Client: The target is a thioredoxin-like fold domain-containing protein.

Target sequence: MTRLQNFITQRWLVLALLCLFAGPALANEDDRAGNGPHTVLMEASDLQALGRIVRAAGVPILLMFASEDCHFCERLEAEVLGPMKLAGDDPRRVLLRKIMLETPDNLRDFQGRNISSGELARRKKVGMVPTLYLLDGDGRELVPKIVGYTSPDFYPAYLDQAIDVARARLRQSKVP

Starting minibinder: MKYRLEKKKDKDGNTIFILVDEDDDDSLILGLDITKDGKQNYEYYDAILTLKDADGKEVKMTAKEFLKILLKAFGFEFVD

Computed backbone of the complex, before any changes:
Amino acid sequence: MTRLQNFITQRWLVLALLCLFAGPALANEDDRAGNGPHTVLMEASDLQALGRIVRAAGVPILLMFASEDCHFCERLEAEVLGPMKLAGDDPRRVLLRKIMLETPDNLRDFQGRNISSGELARRKKVGMVPTLYLLDGDGRELVPKIVGYTSPDFYPAYLDQAIDVARARLRQSKVP
Amino acid sequence: MKYRLEKKKDKDGNTIFILVDEDDDDSLILGLDITKDGKQNYEYYDAILTLKDADGKEVKMTAKEFLKILLKAFGFEFVD
């Protein structure tokens, strides 16, 4: 078992020397986060890798299925999910991702298969957009899916409570 | 601040590190997934961590800086 105090204090000087010899960072800040402000969700790309973090951390995945010509998808992202991301709920309480139905083959599903976003939506029986799922690391629903964006005044509170329930269920299954 | 670092290796050879804030309901500060083939997947909340060096002196760094140090300690380079 790695203790944070012992790991950091005992190895800090060695790691600091390694950092001094690291070349200039090639990475610009968040070049891969898309081209929007902090309020734009990342598109999902590797749900298997994300699932490993979910199982280890006890933090659920929120997938929003959306399309480019979906006004209610844009409203849900701008009015609810974007503010959650800006407030730091991602990754602290939930991992926010969107699935754009038009995106071609570029998605690794929870089982490691390379599929399209449309195929994932079909397997999840997504009948309309927006549809939100709160999922465990294997892609199983932790709470019932939320279909549509029909009650904007109540949606943020409903979603916040759903996330708490999802987190609790996920942590109960993680208990050794 | 009370942080807990966890390391897990799954049956497929992937290594997972989780840093959580115990004072905030185990909220996730950093998650790092290193596959057996060396691919990196990570999530982090851009927090300033307060740590102590070997002499007991406080050192501050961001969660991203800690991620880079963690990767190098295990023989990996940070990949954006």

Consultant: All structures and outcomes here come from computational predictions of the interface, not from measurements.

Client: If the binder carried p.Leu5Asn + p.Tyr45Trp + p.Asp53Gly, would it lose grip on the target?

Consultant: Yes, its predicted grip would loosen greatly, so the starting design remains our reference, the best so far. The binder's loop residue Tyr45 rests against target Gly88, Pro91 and Arg92, while its strand residues Leu5 and Asp53 make no lasting contact. The variant has no reliable placement. Tryptophan may be too bulky, or the other edits may weaken the binder's strands.

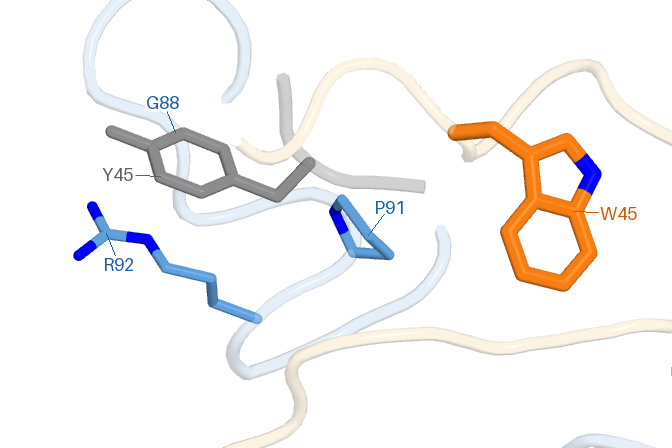
Edit p.Tyr45Trp is overlaid on the reference pose, with the old side chain gray, the new one orange, and target Gly88, Pro91 and Arg92 blue. Here and below, any dashes link polar atoms that lie close in one sampled model; only those that persist from model to model count as bonds in the text.

Client: Does binding get worse or better with p.Asp33Glu + p.Asp53Ser + p.Phe66Val?

Consultant: Worse, the predictions say. On binder strand 3, Glu33 keeps aspartate's salt bridge to target Arg52 but loses its contact with target Ile53. The binder shifts, and its Asn14 leaves that arginine. The longer acid may fit less well, although the other edits, both away from the interface, could also matter.

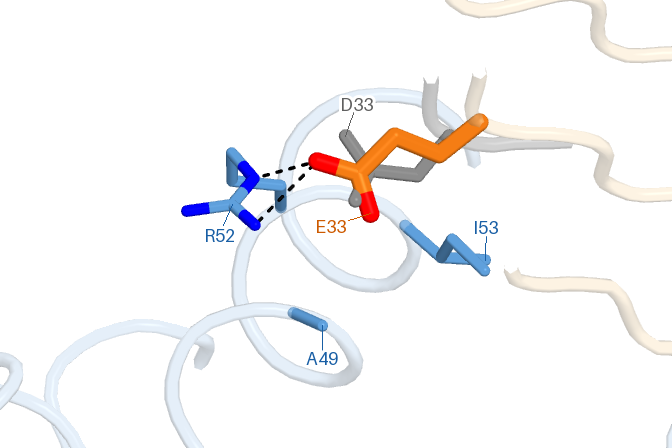
Edit p.Asp33Glu is shown beside target Ala49, Arg52 and Ile53.

Client: What is your verdict on p.Ile18Leu + p.Asp80Glu: a help, a hindrance, or neither?

Consultant: A predicted hindrance. Either side chain at position 18, on binder strand 2, touches target Ala56 and Ala57, and neither acid at 80 engages the target. However, binder Tyr45 slips off target Pro91 and Arg92. Leucine's different branching may nudge the binder out of position.

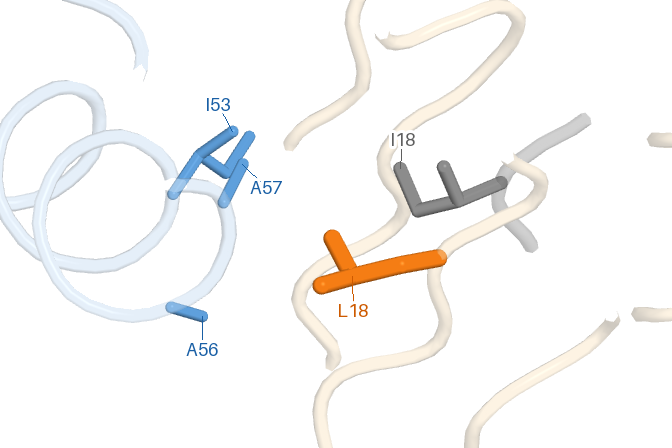
Edit p.Ile18Leu appears with target Ile53, Ala56 and Ala57.

Client: Estimate whether p.Asp25Leu + p.Lys68Arg improves, impairs, or maintains binding.

Consultant: It likely impairs it, by a wide predicted margin. Binder Asp25, in a loop, holds target Arg167 and Arg171 through salt bridges and backbone hydrogen bonds. Uncharged leucine keeps none of these, and binder Glu43 also loses target Pro91. Helix position 68 has no stable contact either way, so the missing acid is the likelier cause.

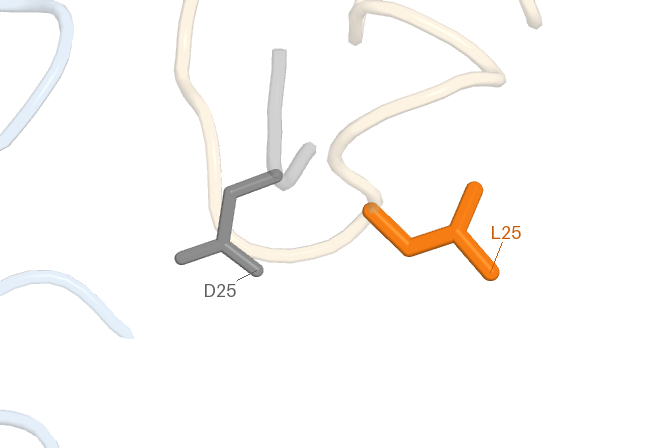
Edit p.Asp25Leu is shown with the old binder overlaid on the new pose and no target residue near enough to draw.

Client: Explain briefly how p.Leu28Val + p.Asp33Glu changes binding.

Consultant: It severely erodes predicted binding. Binder Leu28, on strand 3, nestles against target Ala57, Val59 and Pro91, and its backbone hydrogen-bonds to that of target Arg92. Shorter valine may underfill this nonpolar patch. But no dependable arrangement emerges, and p.Asp33Glu also appears in an earlier losing trial, so the blame may be shared.

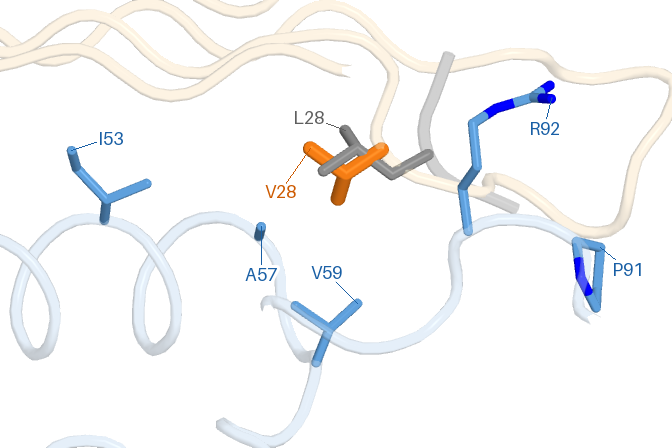
Edit p.Leu28Val sits among target Ile53, Ala57, Val59, Pro91 and Arg92.

Client: Would a p.Asp33Asn + p.Glu43Lys variant lose grip?

Consultant: Yes, its modelled grip would loosen sharply. In the reference, binder Glu43 on strand 4 lies against target Leu50, Pro91 and Leu95 and pairs with target Arg97. Lysine reverses that charge, while asparagine removes the charge facing target Arg52. The variant cannot be placed with confidence, plausibly because both salt bridges are sacrificed.

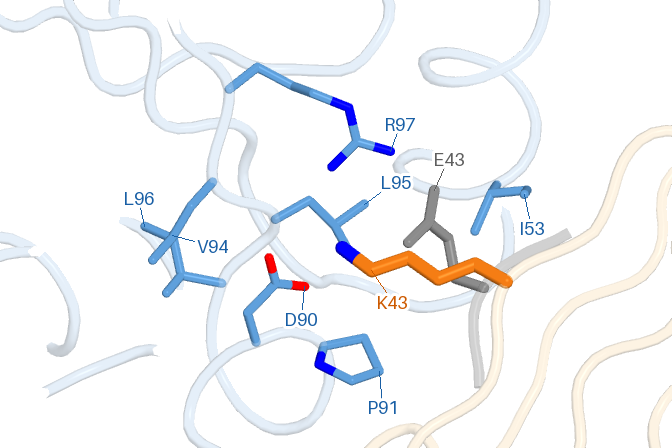
Edit p.Glu43Lys is overlaid on the reference pose near target Asp90, Pro91, Leu95 and Arg97.

Client: Can you tell me whether binding gets worse or better with p.Asp12Glu + p.Tyr45Ala?

Consultant: Better, by prediction, and this becomes the reference. Binder Ala45 gives up target Gly88 but still touches target Pro91 and Arg92. As the binder resettles, its Asp46 gains a backbone hydrogen bond to that arginine, its Asp24 loses a salt bridge there, and its Ile69 meets target Ala16. Loop position 12 has no lasting contact before or after. Removing the ring may let the binder seat better, though neither edit is tested alone.

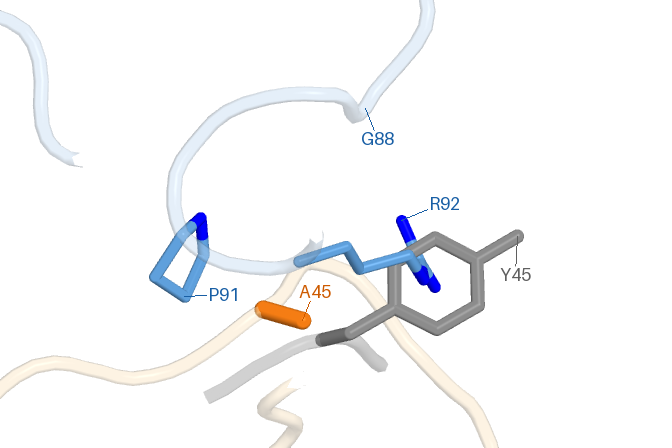
Edit p.Tyr45Ala appears beside target Gly88, Pro91 and Arg92.

Client: Is p.Lys39Phe + p.Glu43Asp a help, a hindrance, or neither?

Consultant: A major hindrance in the predictions. Both edits alter salt bridges from strand 4: binder Lys39 to target Asp46, and binder Glu43 to target Arg97. Phenylalanine has no charge, and aspartate may not reach far enough. Without a trustworthy structure for the variant, that remains an inference.

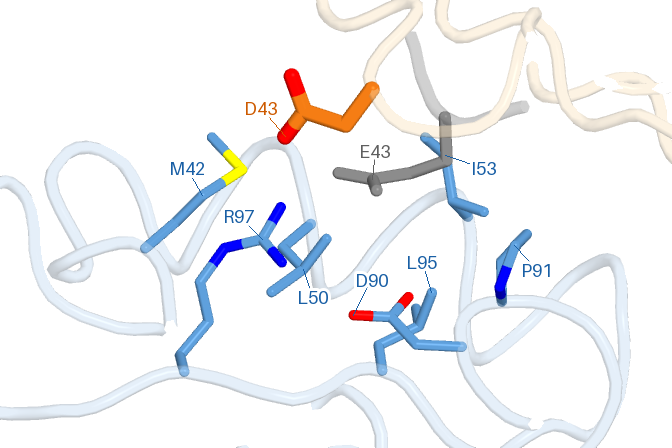
Edit p.Glu43Asp is overlaid on the reference pose near target Leu50, Asp90, Leu95 and Arg97.

Client: Do you estimate that p.Val20Tyr + p.Asp33Leu improves, impairs, or maintains binding?

Consultant: It improves predicted binding, and both edits enter the reference. On binder strand 2, Val20 makes no regular contact, whereas Tyr20 hydrogen-bonds to the backbone of target Ala56 and Ala57 and leans on the latter. Binder Leu33 forfeits a salt bridge but covers target Ala49 as well as Arg52 and Ile53, a helix face that plausibly suits a nonpolar side chain. Meanwhile, binder Glu12 pairs with target Arg52, and binder Asp21 and Asp24 with target Arg92, as some other contacts to those arginines lapse. Either edit could drive the gain.

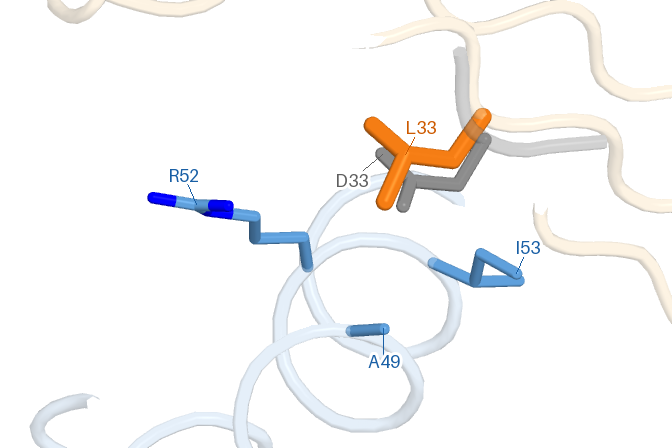
Edit p.Asp33Leu is shown with target Ala49, Arg52 and Ile53.

Client: How does p.Ile18Val + p.Ala63Val + p.Phe74Leu change binding?

Consultant: It boosts computed binding, giving a new reference. Binder Val18 retains isoleucine's contacts with target Ala56 and Ala57, and binder Lys8 now reaches target Ala56 too. A smaller side chain with the same branching may allow a closer approach. Helix positions 63 and 74 stay off the target but could contribute through the binder's fold.

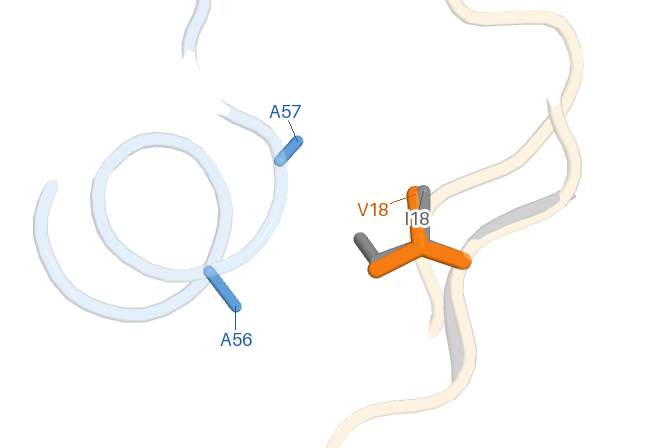
Edit p.Ile18Val appears by target Ala56 and Ala57, with the old binder overlaid on the new pose.

Client: If p.Val18Phe + p.Glu43Asp were made, would the binder lose grip?

Consultant: Yes, a large loss is expected. No convincing complex forms in the prediction. Phenylalanine may crowd target Ala56 and Ala57, while shortening binder Glu43 endangers its salt bridges, now to target Arg32 and Arg97. Both trials with p.Glu43Asp fare badly, which casts suspicion on it without isolating it.

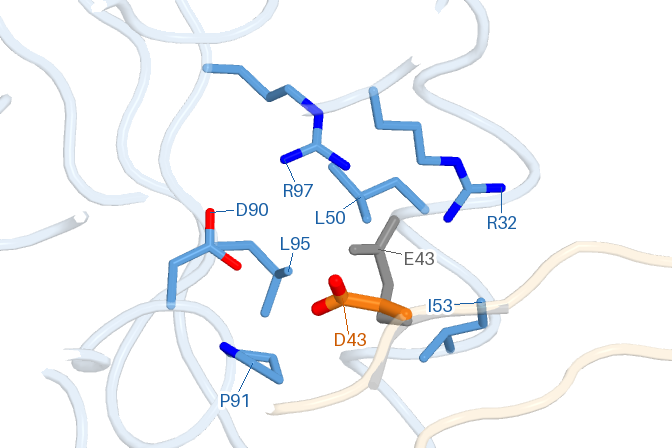
Edit p.Glu43Asp is overlaid on the reference pose among target Arg32, Leu50, Leu95 and Arg97.

Client: Is binding worse or better with p.Ser27Asp + p.Leu51Val?

Consultant: Worse, as modelled. On binder strand 3, Asp27 touches target Arg92 as serine does and adds a salt bridge to target Arg167. Yet binder Asp21 and Asp24 both lose their bridges to target Arg92. Another acid may unsettle this already acidic stretch. Position 51, on strand 5, remains outside the interface.

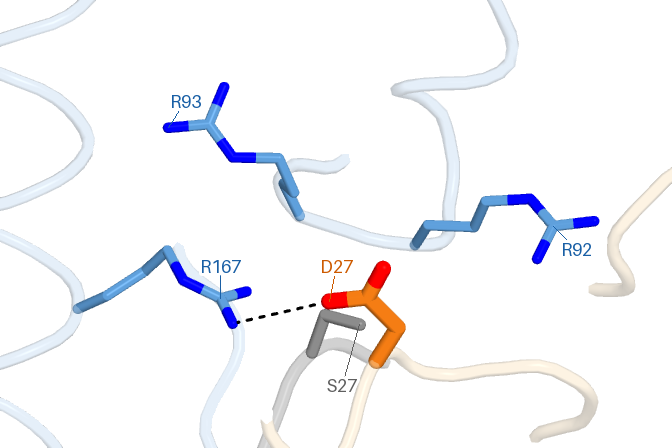
Edit p.Ser27Asp is drawn with target Arg92, Arg93 and Arg167.

Client: What is your verdict on p.Asp21Tyr + p.Leu33Phe?

Consultant: A serious predicted hindrance. Tyrosine removes the strand 2 charge that pairs with target Arg92, and phenylalanine may be too large for leucine's place against target Ala49, Arg52 and Ile53. The variant's position is too uncertain to tell which matters more.

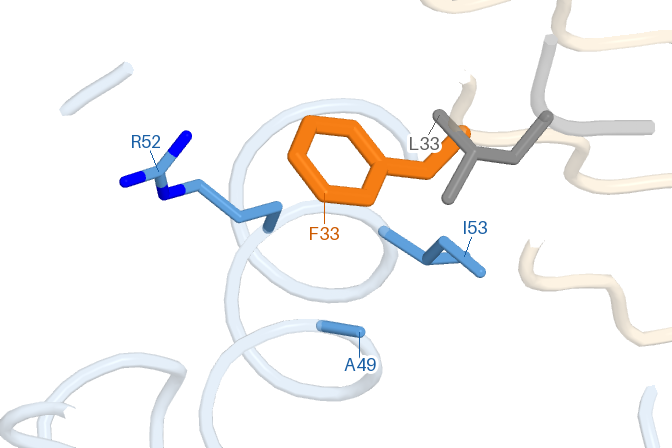
Edit p.Leu33Phe is shown beside target Ala49, Arg52 and Ile53.

Client: Estimate the effect of p.Ile69Trp + p.Lys72Ile on binding.

Consultant: It roughly maintains predicted binding, so the reference stands. On the binder's helix, Trp69 exchanges isoleucine's contact with target Phe21 for target Trp12, Ala16 and Leu20. Binder Ile72 drops lysine's glancing touch on target Phe21, and binder Tyr44 meets target Arg32. These gains and losses may simply cancel.

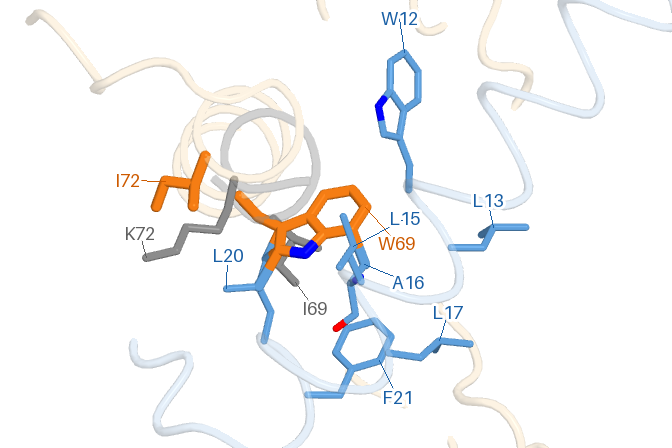
Edits p.Ile69Trp + p.Lys72Ile appear with target Trp12, Ala16, Leu20 and Phe21.

Client: Explain how p.Asp10Ile + p.Lys68Arg changes binding.

Consultant: It erodes modelled binding heavily. On binder strand 1, Ile10 lies against target Arg52, which aspartate only grazes, and binder Ile16 joins it. But binder Lys8 leaves target Ala56 and approaches target Lys174, where like charges may repel. Position 68 again makes no stable contact, though both trials with p.Lys68Arg go badly.

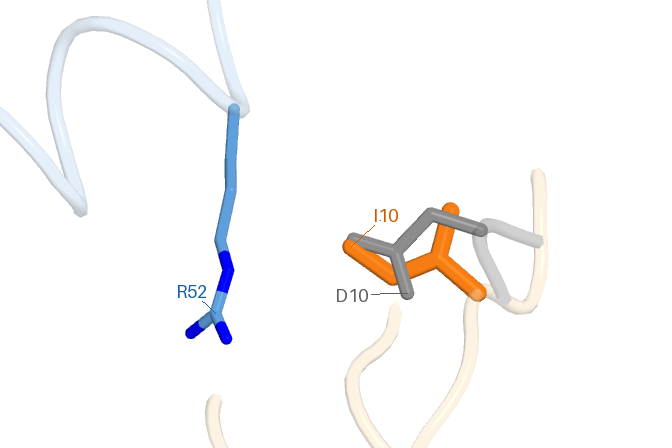
Edit p.Asp10Ile is drawn next to target Arg52.

Client: Would the binder lose grip with p.Asp10Asn + p.Lys52Glu?

Consultant: Yes, its predicted grip would be far looser. Binder Glu52, on strand 5, gains a salt bridge to target Arg11 where lysine has no partner. However, binder Asn10 loses the faint contact with target Arg52, and binder Lys8 again leaves target Ala56. Asp10's charge may help position the binder's first strand, but the contacts hardly explain so large a drop.

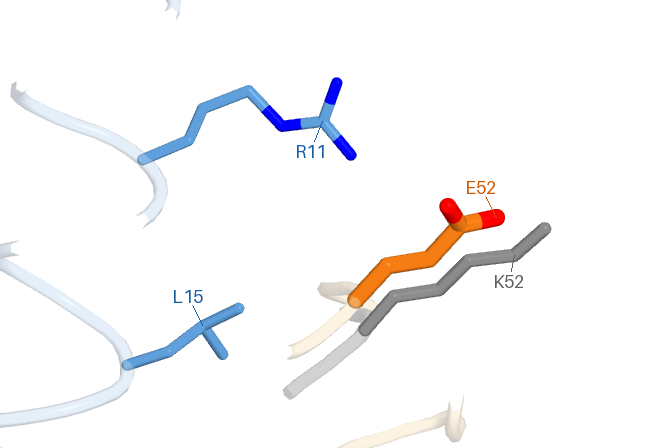
Edit p.Lys52Glu is shown with target Arg11 and Leu15.

Client: Which design comes out best overall?

Consultant: The one carrying p.Asp12Glu + p.Ile18Val + p.Val20Tyr + p.Asp33Leu + p.Tyr45Ala + p.Ala63Val + p.Phe74Leu. It is predicted to bind far better than the start, with a confidently modelled interface.

Its sequence: MKYRLEKKKDKEGNTIFVLYDEDDDDSLILGLLITKDGKQNYEYADAILTLKDADGKEVKMTVKEFLKILLKALGFEFVD

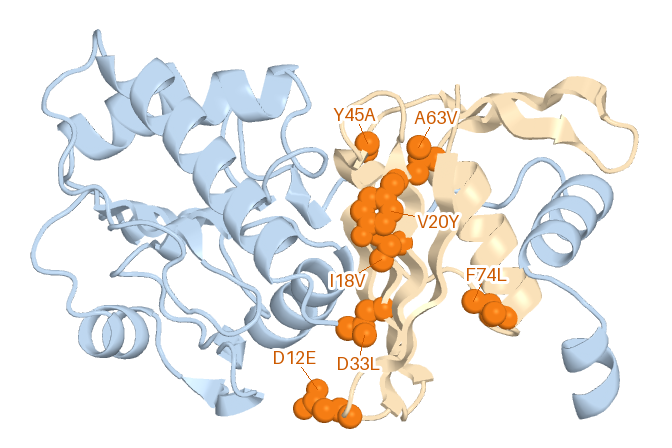
The whole final complex shows the target pale blue, the binder pale orange, and side chains that differ from the start as orange spheres.

Client: What does this target want from a binder?

Consultant: The predictions favor modestly sized nonpolar side chains surrounded by well-placed acids. Binder Val18, Leu28 and Leu33 cover the target surface formed by Ala49, Ile53, Ala56, Ala57, Val59 and Pro91. Binder Tyr20 and Lys8 donate hydrogen bonds to the target backbone there, and a small residue suits binder position 45.

The acids meet the target's arginines: binder Glu12 pairs with Arg52, binder Asp21 and Asp24 with Arg92, binder Asp25 with Arg167 and Arg171, and binder Glu43 with Arg32 and Arg97.

On the binder, the predictions argue against phenylalanine at 18 or 33, tryptophan at 45, shortening Leu28 or Glu43, and removing the negative charge at 10, 21, 25 or 43. Because the edits come in groups, each preference is an inference. Avoid judging an edit by a new salt bridge alone, since the predicted complex can worsen when established contacts slip elsewhere.